The target is ribosomal silencing factor RsfS from Alphaproteobacteria.

Target sequence: MQPRDSADVVLDLILKRLDDMKAEETVTIDLRGKSAFSDYMVITTGRSNRHVGSLAETVAKGLKESGNKKLHIEGLPNCDWVLIDTGEVIVHVFRPEVREFYNLERLWTQSPGDDKIELKAV

Starting nanobody, numbered sequentially along the chain: EVQLVESGGGLVQPGGSLTLSCAASGFTSSIARMAWYRQAPGKKRELVAGVYAEYLLRYMDSVKGRFTISRDNAKNSVYLQMNSLRAEDTAVYYCAAASWENPLKEYWGQGTLVTVSS

Modelled complex:
């Protein structure tokens, strides 16, 4: 049995909470070896501002209850785009049209053309 | 009132360097995105580089390795260090920003001209 990484434990908690609240089109991106900032990025969608807010709230509550004291949250209370940064995992919760506009998941694909994206170096 | 003020444009020889600066003021909430766009004559405006969510960097392919975007959150400022400039980099460069409060509402500066010519 391999020991679980702290980041894997945080990720599992986040994904379960998002699934419980019916988050849509959740994508998990492995950043290990690609960024010094975080081990994972999670990108997901809430159907409305209220749903985005609920998703963010349940994730934040779960993390605080598990002892995570260093949450950085942006995008409240309007909830068009909420960022939850735990250190180990960065979570982006979007309304659908905002997700489409920002298209963050292209950061880690090798697409033909001019759209190259990288994470900030430490 | 939200204002973006660019500076640092000018005339430079091929292979030269310039640093563009943009200072944002009037935002009432944190800035989710700051970016540089450019528009050359007869071309569509295109993203050059952006800083998203404070840590995600995006570069157009032709400038990667030559340009570096950075952000100073305390000053609500974004910078574009442009090295190894080429004639095709000639354009008006625009700063753009959006807040977490309304991330689809983009604010734009008036632009600063960069001319790369021998």
């Amino acid at each position: 049995m391999q020991p679980r990484d702290s980041a894997d434990v945080v990720l599992d908690l986040i994904l379960k909470r998002l699934d419980d609240m019916k988050a849509e089109e959740t994508v998990t991106i492995d950043l290990r070896g690609k960024s010094a900032f975080s081990d994972y990025m999670v990108i997901t969608t809430g159907r409305s501002n209220r749903h985005v807010g609920s998703l963010a709230e349940t994730v934040a509550k779960g993390l605080k209850e598990s002892g995570n004291k260093k949450l950085h949250i942006e995008g409240l209370p309007n909830c068009d785009w909420v960022l939850i940064d735990t250190g180990e995992v960065i979570v982006h919760v979007f309304r659908p049209e905002v997700r489409e506009f920002y298209n963050l998941e292209r950061l880690w694909t090798q697409s033909p053309g001019d759209d190259k994206i990288e994470l900030k170096a430490v | 009132e939200v204002q973006l003020v660019e500076s640092g444009g000018g005339l430079v020889q091929p292979g030269g360097s310039l640093t563009l600066s943009c200072a944002a003021s009037g935002f009432t909430s944190s800035i989710a995105r700051m970016a540089w766009y450019r528009q050359a004559p007869g071309k569509k405006r295109e993203l050059v580089a952006g800083v998203y969510a404070e840590y995600l960097l995006r570069y157009m392919d032709s400038v990667k390795g030559r340009f570096t975007i950075s952000r100073d959150n305390a000053k609500n400022s974004v910078y574009l260090q442009m090295n190894s400039l080429r004639a095709e980099d000639t354009a008006v460069y625009y700063c753009a920003a959006a807040s977490w409060e309304n991330p689809l509402k983009e604010y734009w500066g008036q632009g600063t001209l960069v001319t790369v010519s021998s």

All structures and changes in binding described here come from computation, not from measurement.

Trial 1 makes E101->S in CDR3 of the starting design. Predicted binding is unchanged. E101 has a backbone hydrogen bond to target N78, whereas serine only grazes target N78 and D80, so that bond appears dispensable. The starting design remains the incumbent.

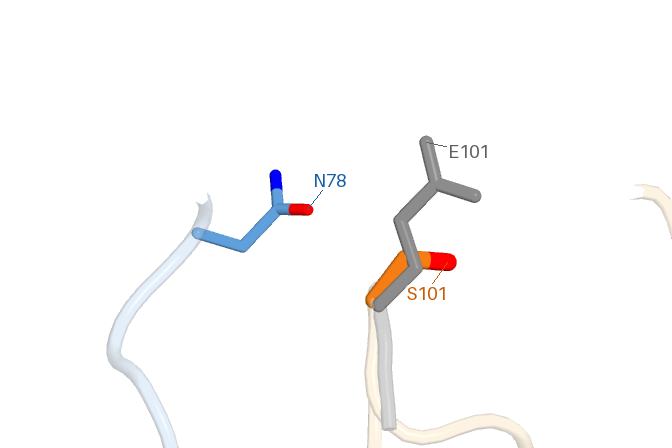
E101->S near target N78, with the old side chain gray, the new one orange and the target blue. The close-ups each come from a single predicted structure, whose polar contacts are dashed; some don't hold up in repeat predictions, and the text doesn't count them.

Trial 2 combines S30->M in CDR1 with L56->Y in CDR2. The modelled interface deteriorates sharply, and both are dropped. S30 hardly reaches target E74, but L56 sits against a hydrophobic patch of target M41, L104, L107, W108 and L119. A larger, more polar tyrosine may fit poorly there, although the variant cannot be placed reliably and neither substitution is isolated.

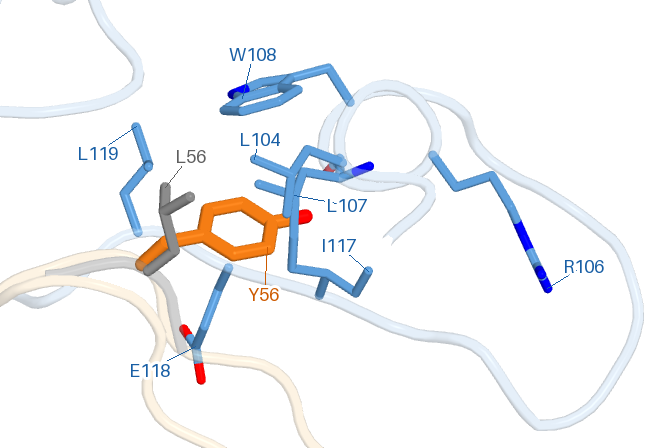
L56->Y overlaid on the incumbent's pose, near target L104, L107, W108 and L119.

Trial 3 pairs A98->S with E101->S, both in CDR3. Predicted binding is stronger, and the pair enters the incumbent. Residue 98 only brushes target Y102 before and after, S101 again lacks the bond to target N78, and binder Y55 loses its packing on target F37. Since E101->S alone is neutral, the gain probably depends on A98->S, but the contacts do not explain it.

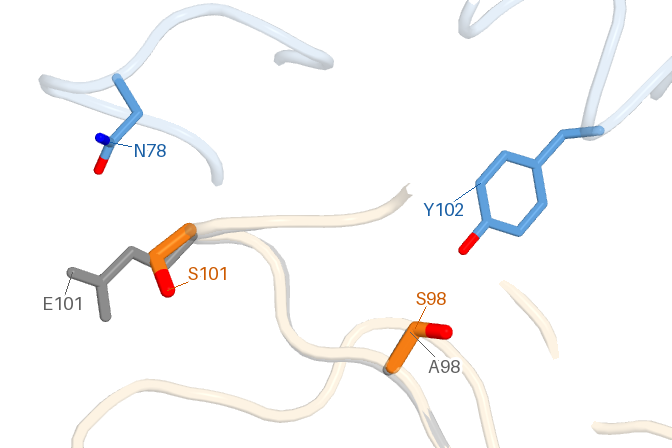
A98->S and E101->S with target Y102 and N78.

Trial 4 makes L104->F in the binder's CDR3. This is expected to hurt greatly and is not kept. The leucine rests on a target helix at E97, V98 and F101, while the phenylalanine variant has no dependable placement. A rigid ring may be too bulky for a surface that suits a branched aliphatic chain.

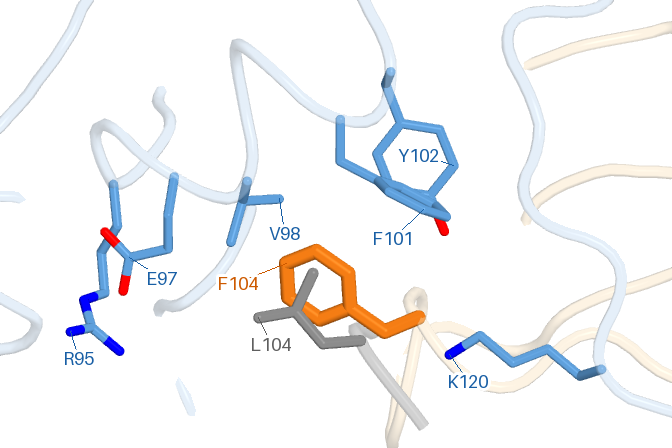
Binder L104->F beside target E97, V98 and F101.

Trial 5 changes the neighbouring CDR3 residue, P103->Y. Predicted binding is far weaker, so proline stays. P103 nestles among target D80, W81, V98 and Y102 and makes a backbone hydrogen bond to that tyrosine. The variant's binding geometry is uncertain. The substitution adds bulk and removes proline's restraint on the backbone, and either could spoil the loop's fit.

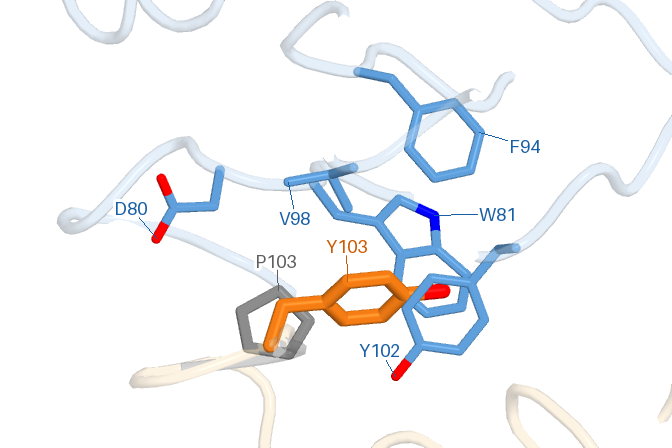
P103->Y overlaid on the incumbent's pose, with target D80, W81, V98 and Y102.

Trial 6 makes L56->Y alone. It is predicted to impair binding severely, and the incumbent stands. The tyrosine keeps the leucine's contacts with target M41 and L119 but exchanges target L104 for W108. Binder S98 gains a hydrogen bond to target Y102. The ring still reaches the hydrophobic patch, so the likely problem is its shape or the cost of burying its hydroxyl.

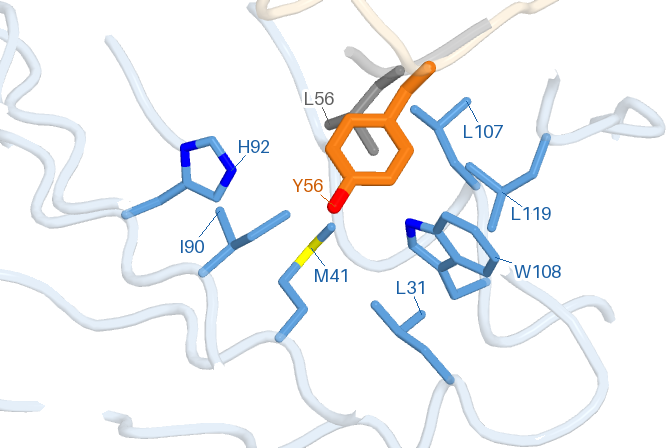
L56->Y among target M41, L107, W108 and L119.

Trial 7 introduces E54->G in CDR2. The modelled interface improves, and glycine is carried forward. E54 holds a negative charge close to target E74, whereas glycine has no side chain and only skims target V122. With so little new contact, relief of charge repulsion is the simplest reading.

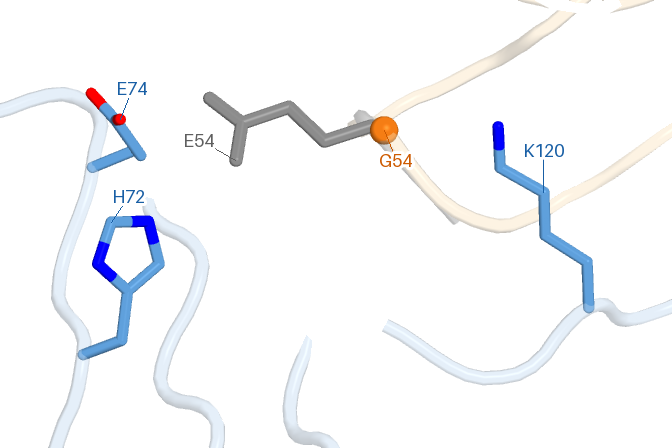
E54->G near target H72, E74 and K120.

Trial 8 reverses a CDR2 charge with R58->E. Predicted binding is improved, making this the incumbent. The arginine hydrogen-bonds to the backbone of target Y102 and lies against target D115. Glutamate instead forms a salt bridge with target R106 and contacts target L107. Binder L56 also picks up target W108, while binder K64 loses its salt bridge and packing with target E118, and binder L104 leaves target E97. In the starting design R58 lies near the positive target R106, so the benefit may come from removing a like charge as much as from adding an opposite one.

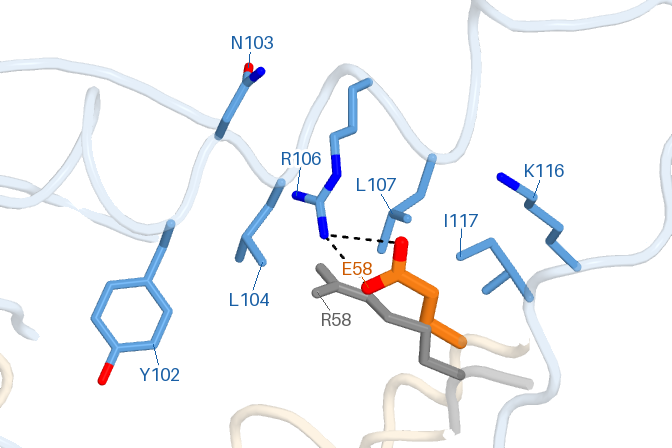
R58->E with target Y102, R106 and L107.

Trial 9 makes A32->I in CDR1. Predicted binding is reduced, and alanine is retained. Both side chains touch target W81. The variant even adds contacts: a backbone hydrogen bond between binder G54 and target V122, packing of binder Y55 against target L83, and a hydrogen bond from binder K64 to the backbone of target D115. These do not account for the loss, though isoleucine may crowd the tryptophan.

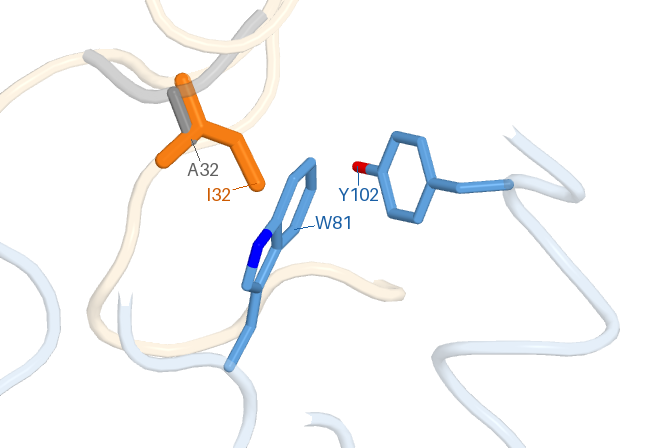
A32->I beside target W81 and Y102.

Trial 10 combines R33->V in CDR1 with E58->W in CDR2. Predicted binding stays about level, and neither is adopted. Valine keeps the contact with target Y102 and adds target W81, while tryptophan stays on target L107 without the salt bridge to R106. Target Y102 gains a hydrogen bond from binder S98 and loses packing from binder P103. Either the gains and losses cancel, or the salt bridge matters little.

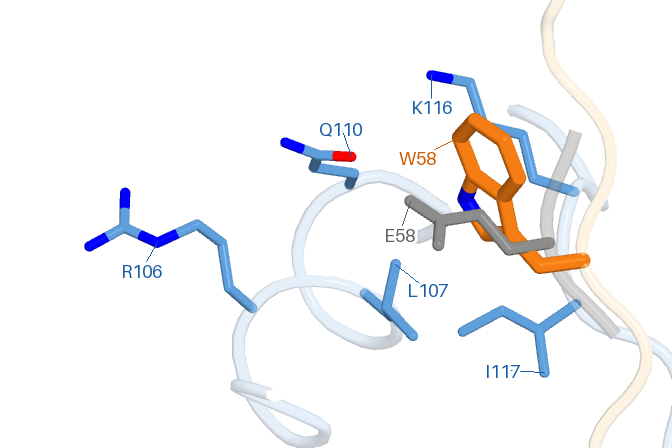
E58->W near target R106 and L107.

Trial 11 makes R33->H alone. The modelled interface is neither better nor worse, so R33 stays. Histidine lies against target Y102 as arginine does, which suggests that this position supplies packing and has little need of arginine's length or charge.

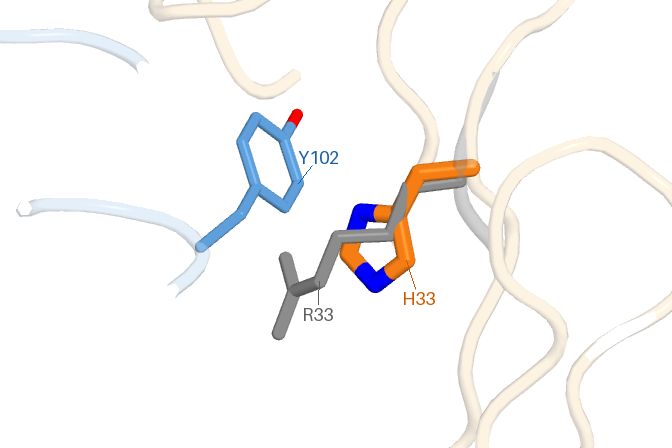
R33->H beside target Y102.

Trial 12 introduces S98->F in CDR3. Predicted binding is greatly reduced, and the substitution is discarded. Serine makes only glancing contact with target Y102, and the phenylalanine variant yields no trustworthy arrangement of the complex. A lightly contacting position may still lack room for a ring, or may help set the loop's shape.

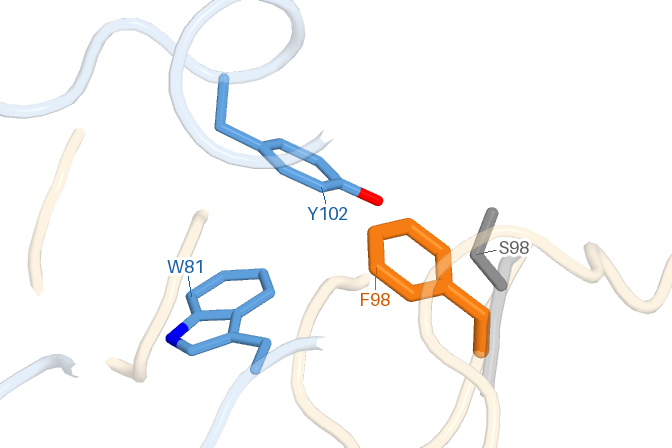
S98->F with target W81 and Y102.

Trial 13 makes two CDR1 substitutions, S30->L and R33->G. Together they are expected to hurt badly, and the incumbent holds. Leucine, like serine, scarcely meets target E74, while glycine gives up the packing on target Y102 and finds no stable replacement. Losing that side chain, or loosening the loop, is a plausible cause, but an effect of L30 cannot be excluded.

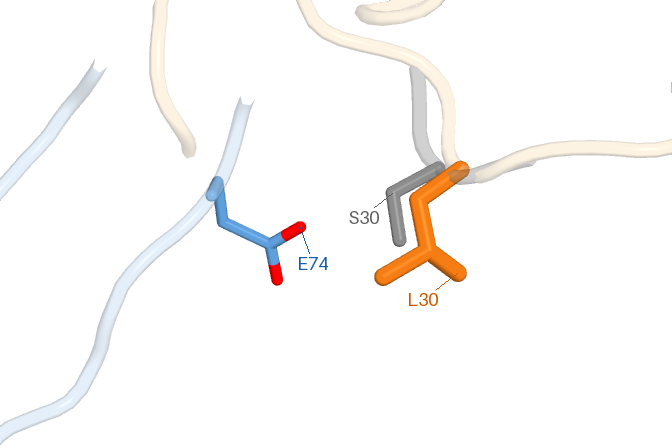
S30->L near target E74.

Trial 14 pairs R33->Y with E58->S. Predicted binding is essentially the same, and the pair is not kept. Y33 maintains the contact with target Y102. S58 loses the salt bridge to target R106 but still touches target L107, which binder Y52 now also reaches. As in trial 10, the bridge seems optional, hinting that removing arginine matters most at position 58, although both trials also change position 33.

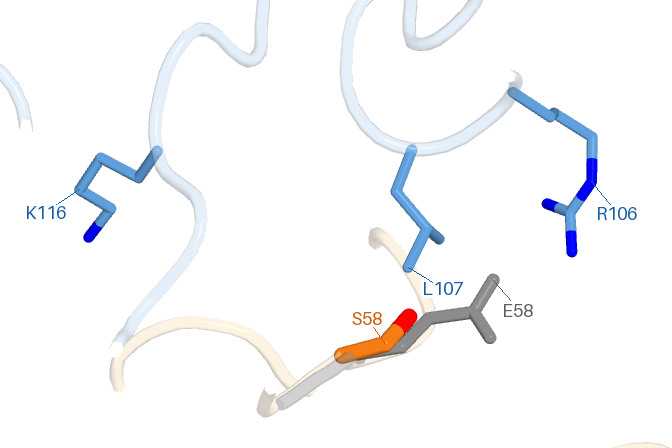
E58->S with target R106, L107 and K116.

Trial 15 makes S98->Y. Predicted binding is weaker, so serine remains. Tyrosine packs against target F101 in place of serine's faint contact with target Y102. The penalty is smaller than for phenylalanine, but both results suggest that an aromatic ring is awkward at this point in CDR3.

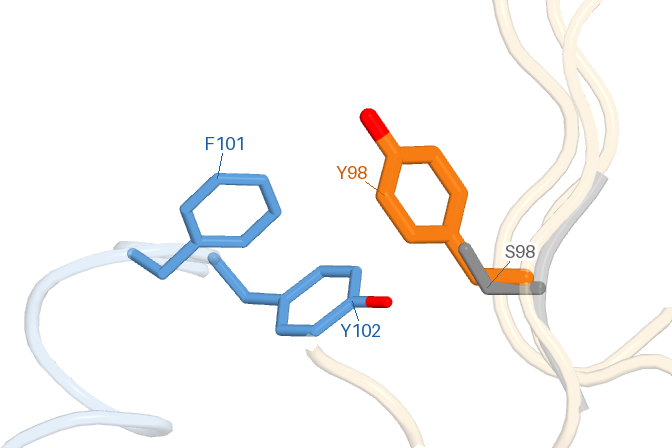
S98->Y beside target F101 and Y102.

Trial 16 introduces Y52->H in CDR2. This leaves predicted binding unchanged, and the incumbent is kept. Tyrosine contacts target Y102 and L104, whereas histidine reaches only the latter. A smaller ring appears sufficient here.

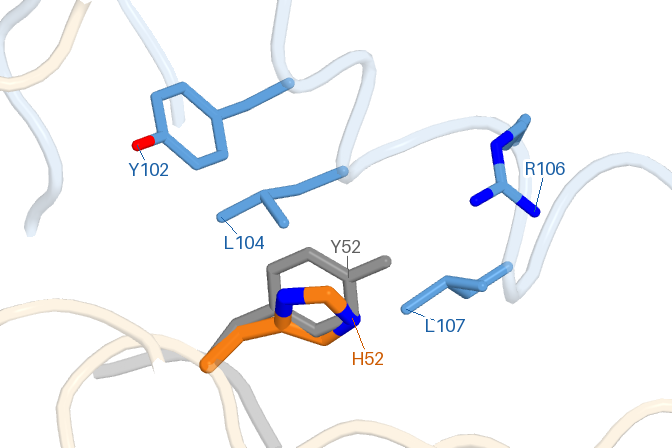
Y52->H near target Y102 and L104.

The best design of the series is the incumbent from trial 8, carrying E54->G, R58->E, A98->S and E101->S. Its predicted binding is far stronger than that of the start, and its interface is modelled with confidence.

Final sequence: EVQLVESGGGLVQPGGSLTLSCAASGFTSSIARMAWYRQAPGKKRELVAGVYAGYLLEYMDSVKGRFTISRDNAKNSVYLQMNSLRAEDTAVYYCAASSWSNPLKEYWGQGTLVTVSS

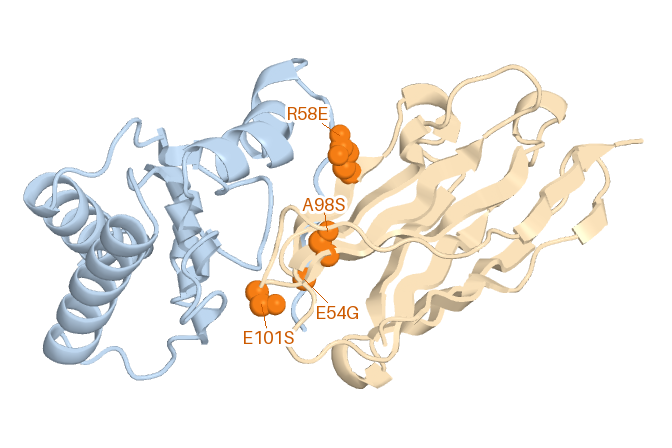
The whole final complex, with the target pale blue, the binder pale orange and the side chains that differ from the start as orange spheres.

Against RsfS, the predictions favor closely fitted hydrophobic contacts from CDR2 and CDR3. In CDR2, leucine at 56 suits the patch of target M41, L104, W108 and L119. In CDR3, proline at 103 fits against target W81, V98 and Y102, and leucine at 104 covers target V98 and F101. Other contacts persist but are untested by substitution: binder Y55 lies against target F37, I90 and L119 and hydrogen-bonds to target H92, binder L57 pairs its backbone with target E118, and binder W100 rests on target E74, G75, W81 and L83.

Around this core, the predictions favor small binder residues: alanine at 32, serine at 98, and glycine over glutamate at 54, beside the acidic target E74. Position 58, near the basic target R106, does better with glutamate than arginine, and neutral residues appear acceptable in the pairs tried. Position 33 accepts varied side chains that reach target Y102, while 52 and 101 tolerate the replacements tested. The predictions argue against like charges facing target E74 or R106, extra bulk at binder position 32, the combination of leucine at 30 with glycine at 33, and aromatic rings at 56, 98, 103 or 104.